The target is a DUF2498 family protein from Succinimonas, possibly a single domain of it.

Target sequence: MTDTPDCEQSLHEEDFSENTECTGIFGSARPQKAPVSREEIIRMANEMIKKDWEYMDGMEVNDALQRDEAIVLRGEFFLDAQGLPTPKTNAVFNMFHRVSVELSRKYRIAQAPASPSDK

Starting binder sequence: GEEEEEEEEEELSEEQKRRIRIIREFLRKKEDKFLDILDDNDGDIDFEEFFDIVVKNLGVDPSDPTAYEVLRSFARRFYDYYSSIIREARRLA

Folding the sequences together gives this model.
């Protein structure tokens, strides 16, 4: 039989019967956004844009990336033949902005599991 | 009576049209580089700094003002969108 310190949780700091525990917002986890796959984000974003008042036929989110705290949406921007923005381009940017902000509040794109090291 | 005026637009030479087409296709392939530039700078550069890096990475000849304007116009819209999203997400985090 060995002396195994079974558990030594520091449990104290019960003076605050407040709404949050001791690791409130300072912790790194708090409230944590729900992790969602890139493909699910794309699916949700496409559902949201179809309800947007600026949606026009052919608009599509085709990729999403996690950057810092933001979910960045990518898709067709409908540039003209000279590469210049059109009114449809503006609608896409405005729509993607609204959808990205809303998704970024609730979700983050889940990272792939840590790659198997060294094989 | 209404007078019909043709819009006075500089007609692009065929050479300029070809260069614009090349630049447009190049930009489509380089959107990932735009994101990389923004990612490397943590979204904290202003547009002029961003665009300077874009010009250097894409190798656009600054002596071709038509190609330069096309690049700048697209880069501006790209920058404004991504910068705004990053800023808002940081504020909400």
């Amino acid at each position: 039989m060995t002396d195994t310190p079974d558990c030594e949780q520091s449990l104290h700091e019960e003076d605050f019967s407040e709404n949050t525990e001791c690791t409130g917002i300072f912790g790194s986890a708090r409230p944590q956004k729900a992790p969602v796959s890139r493909e699910e984000i794309i699916r949700m974003a496409n559902e949201m844009i179809k309800k947007d008042w600026e949606y026009m036929d052919g608009m599509e989110v085709n990729d999403a990336l996690q950057r810092d705290e933001a979910i960045v949406l990518r898709g067709e921007f409908f540039l003209d033949a000279q590469g210049l923005p059109t009114p449809k381009t503006n609608a896409v940017f405005n729509m993607f902005h609204r959808v990205s902000v809303e998704l970024s509040r609730k979700y983050r794109i889940a990272q792939a599991p840590a790659s198997p090291s060294d094989k | 009576g209404e007078e019909e005026e043709e819009e006075e637009e500089e007609e692009l030479s065929e050479e300029q049209k070809r260069r614009i087409r090349i630049i447009r296709e190049f930009l489509r392939k380089k959107e990932d580089k735009f994101l990389d530039i923004l990612d490397d700078n943590d979204g904290d550069i202003d547009f002029e700094e961003f665009f300077d890096i874009v010009v250097k990475n894409l190798g656009v000849d600054p002596s071709d003002p038509t190609a330069y304007e096309v690049l700048r116009s697209f880069a501006r819209r790209f920058y404004d969108y991504y910068s705004s999203i990053i800023r808002e997400a940081r504020r909400l985090a």

All structures and binding outcomes here were computed, with no experimental measurement behind them.

## Variant 1: I86F

Compared with the starting design, our first reference, the binder carrying I86F showed a predicted loss of affinity. I86, on binder helix 3, had only grazed target R67 and A70. The variant could not be placed reliably on the target, so I can only suggest that a rigid aromatic ring was too bulky for that spot.

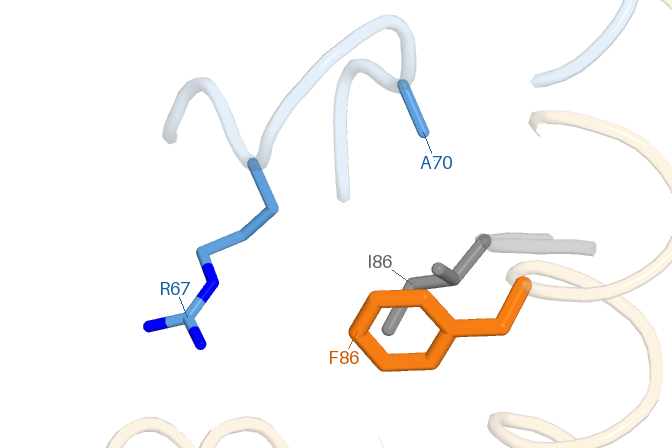
Binder replacement I86F near target R67 and A70, with the old side chain gray, the new one orange and target residues blue. Here and below, any dashes link polar atoms that lie close in one sampled model; the discussion ignores those that don't recur across predictions.

## Variant 2: R24L and R90K

I'd call R24L with R90K a loser for predicted binding. R24, on binder helix 1, had no persistent target contact, while R90, on helix 3, formed a salt bridge with target D68. Lysine kept the charge but may have been a poorer partner than arginine, with its broad guanidinium group. The modelled complex was uncertain, and either replacement could have been responsible.

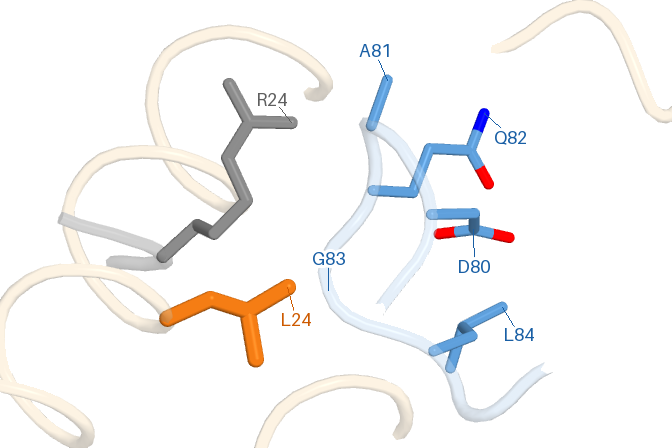
Binder R24L near target D80, A81, Q82, G83 and L84, with the variant laid onto the reference's pose.

## Variant 3: S73W and R77W

For S73W with R77W, predicted binding was lower. On helix 3, binder S73 had rested against target P85, and binder R77 had hydrogen-bonded to target N90 while lying against F93. No dependable binding mode emerged. Two tryptophans a helical turn apart may have crowded this surface, and neither offered arginine's long, flexible reach.

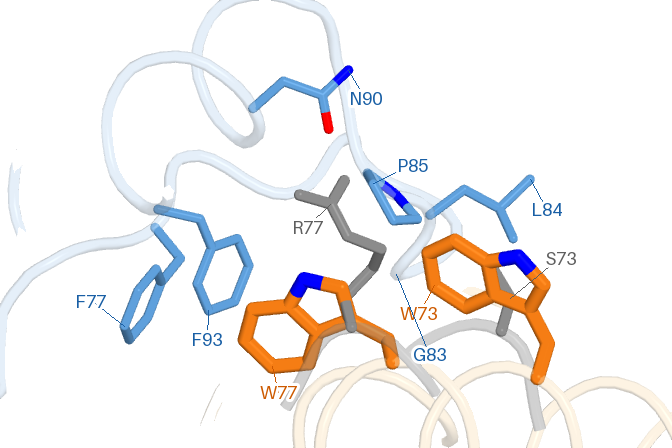
Binder S73W and R77W, overlaid on the reference's pose, with target F77, G83, L84, P85, N90 and F93.

## Variant 4: A93Q

Relative to the reference, the binder carrying A93Q showed essentially no change in predicted affinity. Alanine, at the binder's C-terminus just beyond helix 3, touched target E69, and glutamine did the same. The longer side chain fitted but made no new interaction here, and the reference stayed as it was.

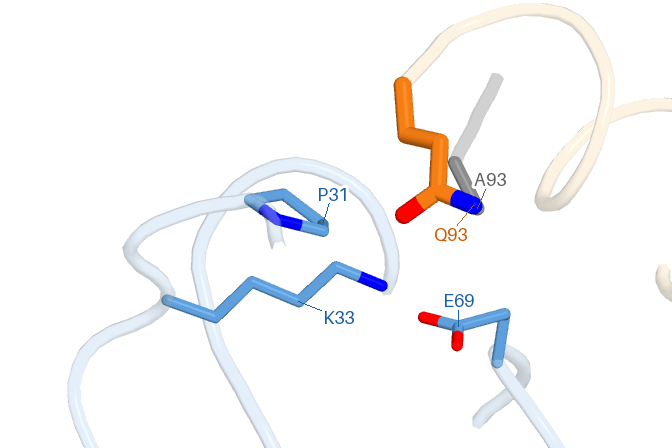
Binder A93Q with target P31, K33 and E69.

## Variant 5: Y81L and E88H

I'd count Y81L with E88H as a loser for modelled binding. Binder Y81, in helix 3, had set its ring against target F93, F96 and H97 and hydrogen-bonded to the backbone of target L73. Binder E88 had leaned on target V101. The variant's placement was unreliable. Leucine has neither ring nor hydroxyl, which makes it my suspect, but its effect could not be separated from the histidine's.

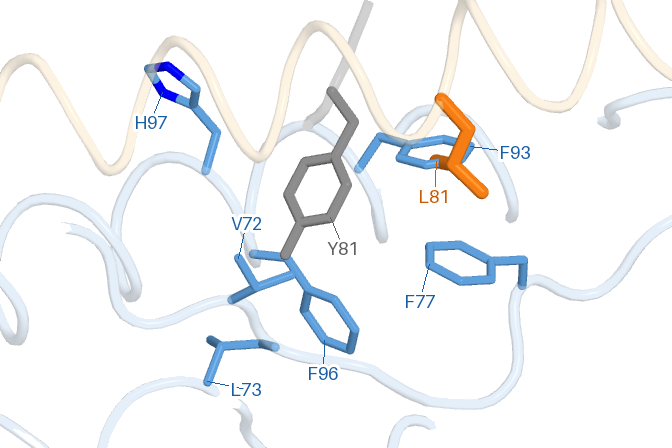
Binder Y81L, superimposed on the reference's pose, among target V72, L73, F77, F93, F96 and H97.

## Variant 6: E5A and R77V

With E5A and R77V, computed binding went down. E5 lay in a binder loop with no lasting target contact, whereas binder R77 engaged target N90 and F93. The prediction did not settle on a clear complex. A valine side chain cannot hydrogen-bond to N90 and suits a helix less well, so R77V seemed the likelier cause, though it was not tested alone.

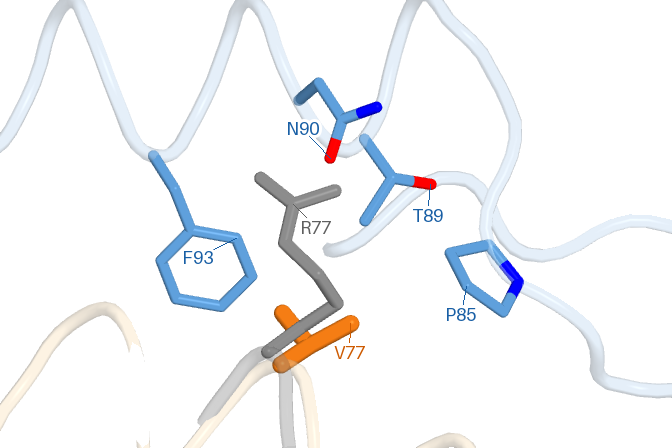
Binder R77V with target P85, T89, N90 and F93.

## Variant 7: L38Y and V70L

Against the reference, the binder carrying L38Y and V70L showed a large predicted gain in affinity. On helix 3, binder V70 had touched target G83, and the longer leucine reached L84 as well. Position 38, on helix 1, made no consistent target contact as either leucine or tyrosine.

Elsewhere on helix 1, binder R24 now lay against target E76, and binder R28 gained a hydrogen bond to target N62 and a salt bridge with D63. Better seating of that helix may have contributed, but neither replacement could be credited alone. Both were carried into the new reference.

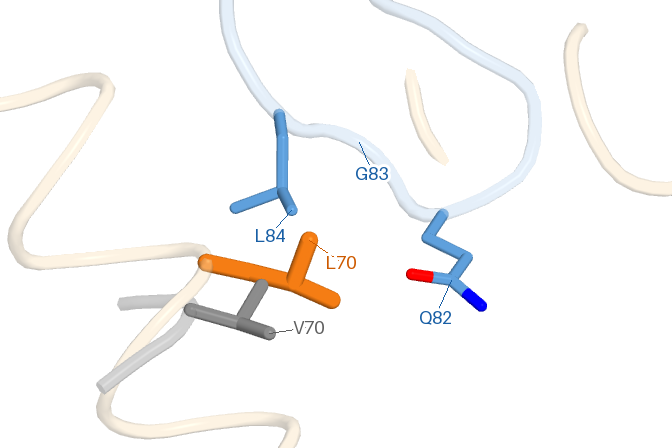
Binder V70L with target Q82, G83 and L84.

## Variant 8: R77T and I86D

I'd call R77T with I86D a heavy loser for predicted binding. In the new reference, binder R77 hydrogen-bonded to target N90 and N94 and lay against F93, while binder I86 rested on target R67. The variant had no trustworthy placement. Threonine was probably too short to replace arginine, and aspartate, although opposite in charge to R67, gave up hydrophobic surface and is a poor helix former. Both may have mattered.

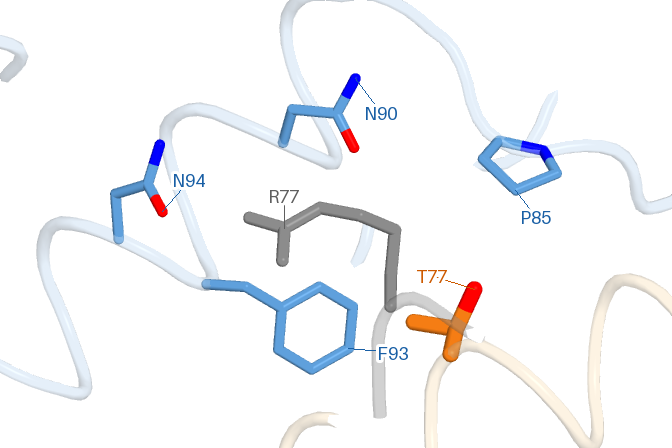
Binder R77T with target P85, N90, F93 and N94.

## Variant 9: E88I

For E88I, predicted binding was much lower. A hydrophobic residue might seem a natural partner for target V101, and isoleucine did touch it, as the binder's glutamate had. Binder E31 and F78 even picked up packing against target R74 and F77, respectively. However, binder R24 and R28 lost their contacts with target E76, N62 and D63. The local contact did not explain the drop; the branched side chain may have shifted how the whole binder sat.

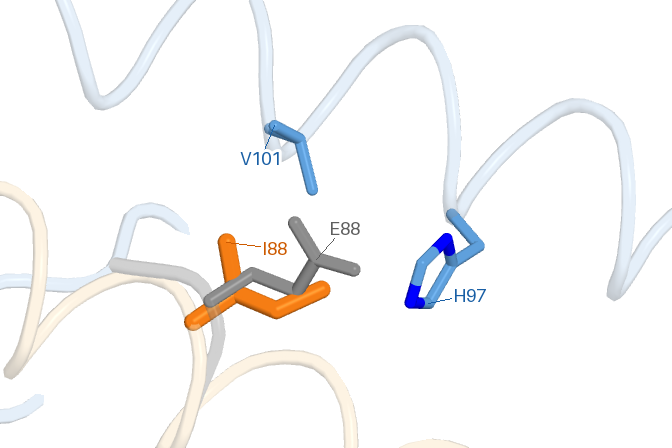
Binder E88I with target H97 and V101.

## Variant 10: F74K and I85Y

Compared with the reference, the binder carrying F74K and I85Y showed a large loss of predicted affinity. Both sites were on helix 3, where binder F74 had nestled against target F77, L79 and F93, and binder I85 against target A70, V72, H97 and S100. No convincing complex was obtained. Plausibly, lysine brought a charge into a hydrophobic patch, tyrosine overfilled a snug site, or both.

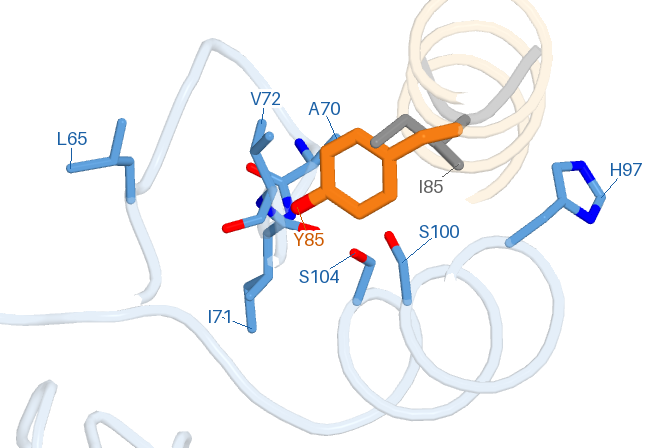
Binder I85Y, placed on the reference's pose, among target L65, A70, I71, V72, H97, S100 and S104.

## Variant 11: L70V and L92M

I'd call L70V with L92M a winner for predicted binding. Binder position 70 returned to valine, which in this model touched both target G83 and L84, so leucine was not needed for that reach. Near the end of helix 3, binder M92 lay against target R105 as leucine had, while binder R24 lost its packing against target E76.

Flexible methionine may have fitted the arginine's aliphatic stem better, but the contacts did not account for the gain or apportion it. This became the reference, differing from the start by L38Y and L92M.

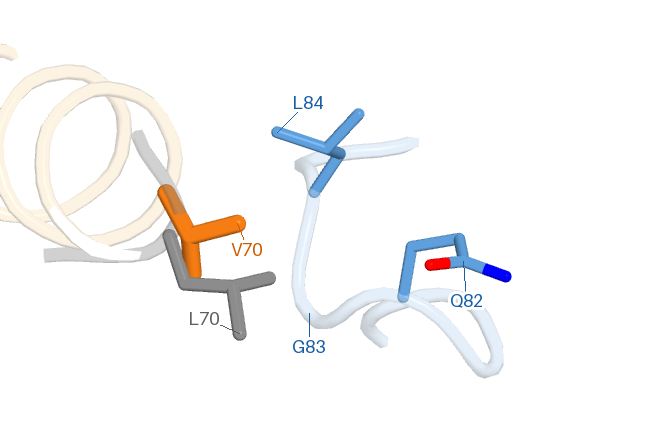
Binder L70V with target Q82, G83 and L84.

## Variant 12: R77V and A93Q

With R77V and A93Q, modelled binding fell sharply. Binder V77 kept contact with target F93 and added P85, but the arginine's hydrogen bond to target N90 was gone. Binder Q93 touched target E69, like the alanine before it. Binder R28 also moved away from the like-charged target R74. Neither that relief nor the added packing appeared to make up for the missing polar bond.

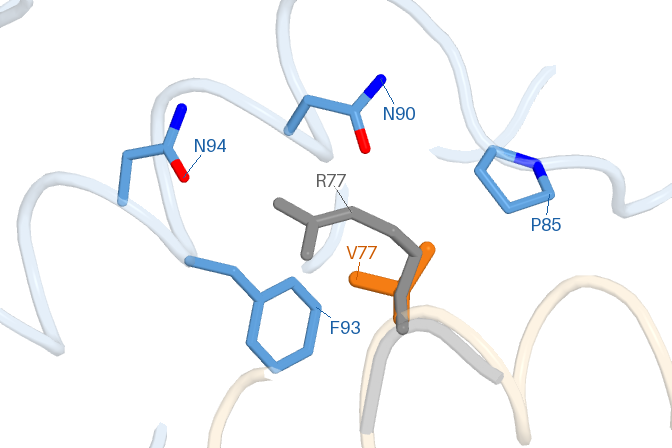
Binder R77V with target P85, N90, F93 and N94.

## Variant 13: A93Q

Relative to the reference, the binder carrying A93Q alone showed a predicted gain in affinity. The terminal glutamine kept alanine's packing against target E69 and now also hydrogen-bonded to it. That bond was absent when the same replacement proved neutral in the starting design, so its value seemed to depend on the rest of the binder. The result also pointed to R77V as the source of the previous variant's loss. A93Q joined the reference.

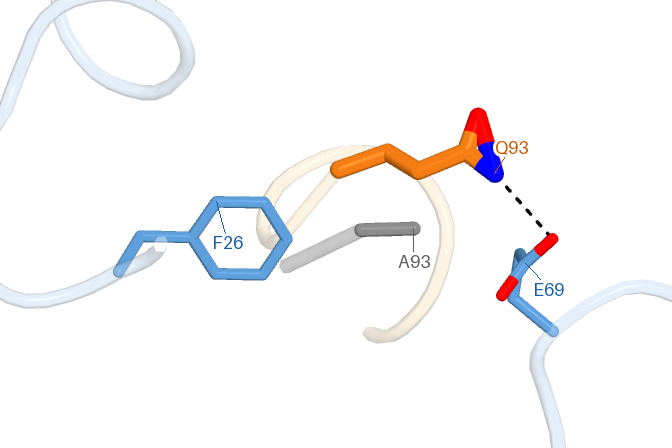
Binder A93Q with target F26 and E69.

## Variant 14: E31M

I'd rate E31M a loser for predicted binding. On helix 1, binder E31 had formed a salt bridge with target R74, whereas methionine could only lie against it. Binder R28 also lost its hydrogen bond to target N62 and its packing on R74, although binder Q93 gained contact with target K33. I inferred that this target arginine was better served by a countercharge than by a hydrophobic neighbor.

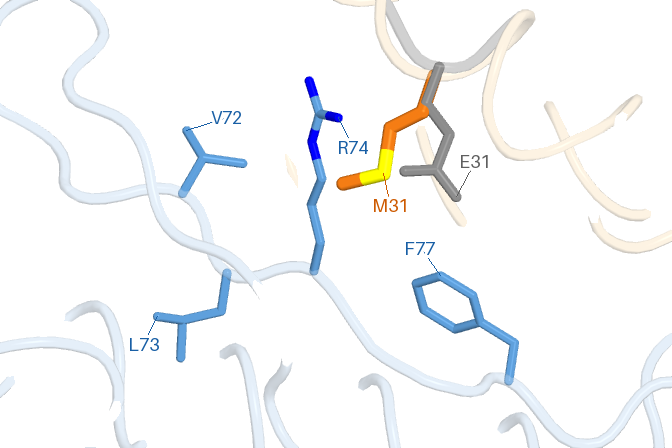
Binder E31M with target V72, L73, R74 and F77.

## Variant 15: F74N

For F74N, computed binding was far lower. The binder's asparagine made a hydrogen bond to the backbone of target G83, but gave up phenylalanine's packing against target F77, L79 and F93. Binder F78 came into contact with target F77, while binder R28 and Y82 lost their packing on target R74 and R67, respectively. A small polar group seemed a poor exchange for a ring covering this hydrophobic patch.

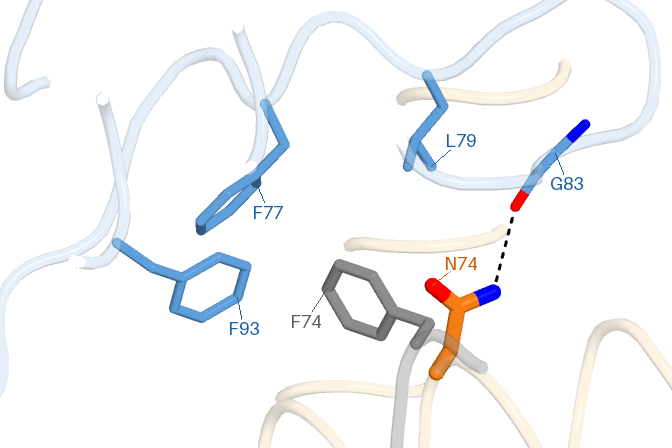
Binder F74N with target F77, L79, G83 and F93.

## Variant 16: F78L

Against the reference, the binder carrying F78L showed a loss of predicted affinity. Both phenylalanine and leucine at this helix 3 position merely brushed target F93, so direct contact explained little. On helix 1, binder I23 lost target G83, and binder R28 lost its hydrogen bond to target N62 while also leaving the like-charged R74. Perhaps the ring had helped hold the binder's helices in register.

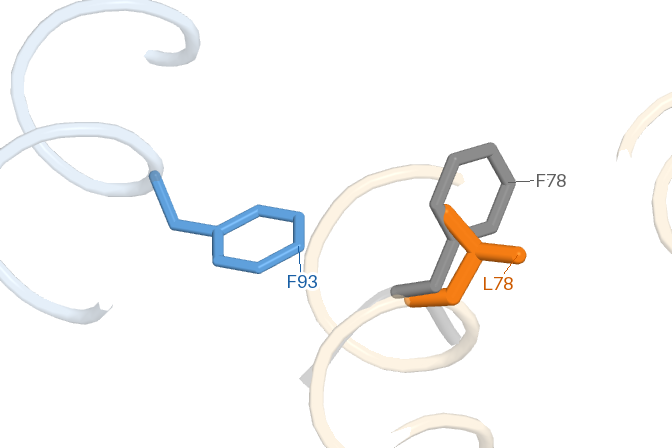
Binder F78L beside target F93.

## Variant 17: F74H

I'd call F74H about neutral for predicted binding. The binder's histidine kept contact with target F77 but not with L79 or F93. Nearby, binder F78 gained packing against target R74 and F77, while binder I23 and S73 lost target G83 and P85, respectively. Since histidine was tolerated and asparagine was not, a flat aromatic ring against target F77 may have been the main requirement. The reference kept phenylalanine.

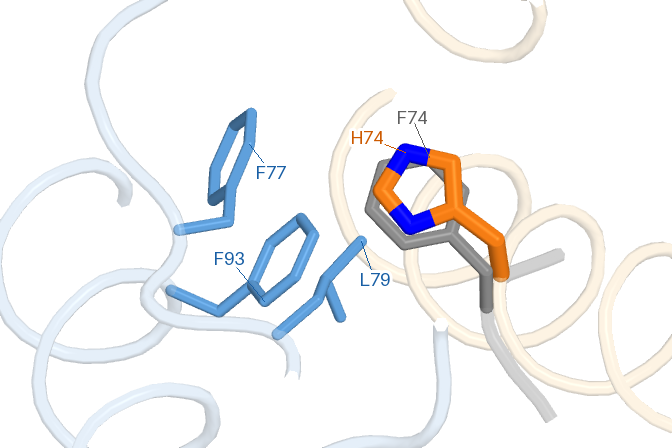
Binder F74H with target F77, L79 and F93.

## Variant 18: F74N and A89V

For F74N with A89V, predicted binding was much lower. Binder N74 again traded the hydrophobic patch for a hydrogen bond to the target's G83 backbone. On helix 3, binder V89 kept alanine's contacts with target E69 and A70 and extended to V101 and S104. Other packing was reshuffled, with binder I23, S73 and Y82 losing contacts and E31, D39 and F78 gaining some. F74N had done badly alone, so I could conclude only that A89V did not rescue it.

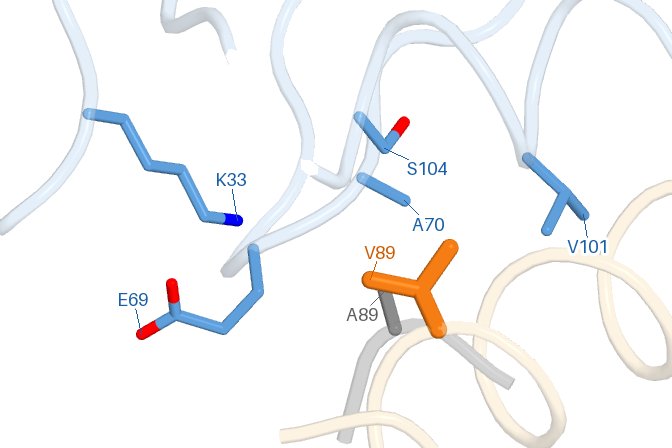
Binder A89V with target K33, E69, A70, V101 and S104.

## Variant 19: Y81I

Compared with the reference, the binder carrying Y81I showed a large predicted loss of affinity and could not be positioned with any certainty. Isoleucine could supply neither the binder tyrosine's hydrogen bond to the target's L73 backbone nor its broad face against target F93, F96 and H97. This agreed with the earlier leucine variant and suggested that hydrophobicity alone was insufficient here.

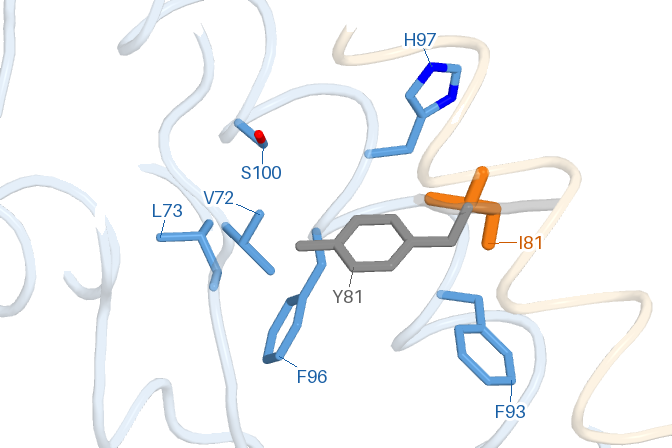
Binder Y81I with target V72, L73, F93, F96, H97 and S100.

## The resulting design

The best design was variant 13, carrying L38Y, L92M and A93Q. It was predicted to bind far better than the start, with a confidently modelled interface.

Final binder sequence: GEEEEEEEEEELSEEQKRRIRIIREFLRKKEDKFLDIYDDNDGDIDFEEFFDIVVKNLGVDPSDPTAYEVLRSFARRFYDYYSSIIREARRMQ

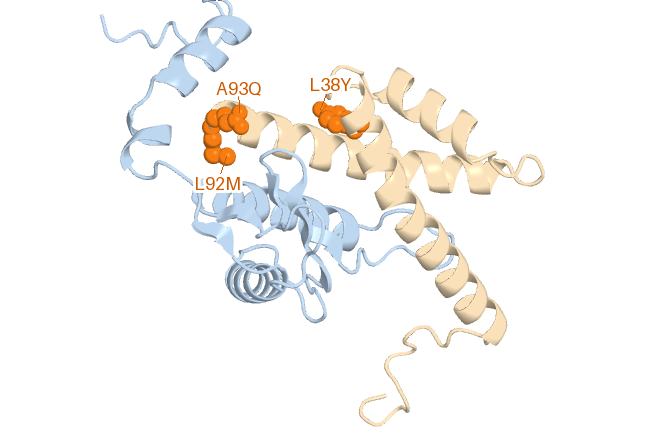
The whole final complex, with the target pale blue, the binder pale orange and side chains that differ from the start as orange spheres.

## What this target wants

The predictions favored a helix 3 that combined packing with well-placed polar groups. Binder position 81 did best as tyrosine, lying against target F93, F96 and H97 and bonding to the L73 backbone. Position 74 needed a ring, phenylalanine or histidine, against target F77. Position 77 favored arginine, reaching target N90 across F93. Binder I85, against target A70, V72, H97 and S100, and binder R90, paired with target D68, also carried the interface, though neither was changed alone.

On helix 1, the models favored acidic residues facing the target's arginines: binder E31 and D32 at R74, and binder D36 and D39 at R67. Binder R24 paired with target E76, and binder R28 bonded to target N62. At the C-terminus, the favored design had methionine against target R105 and glutamine bonded to target E69. Binder Y38 stayed in the best design without touching the target, though its contribution was never isolated.

The predictions argued against aliphatic residues at binder position 81, asparagine at 74, short side chains at 77, added bulk at 86, and trading the glutamates at 31 or 88 for hydrophobic residues. They also favored keeping binder F78, despite its slight contact with the target.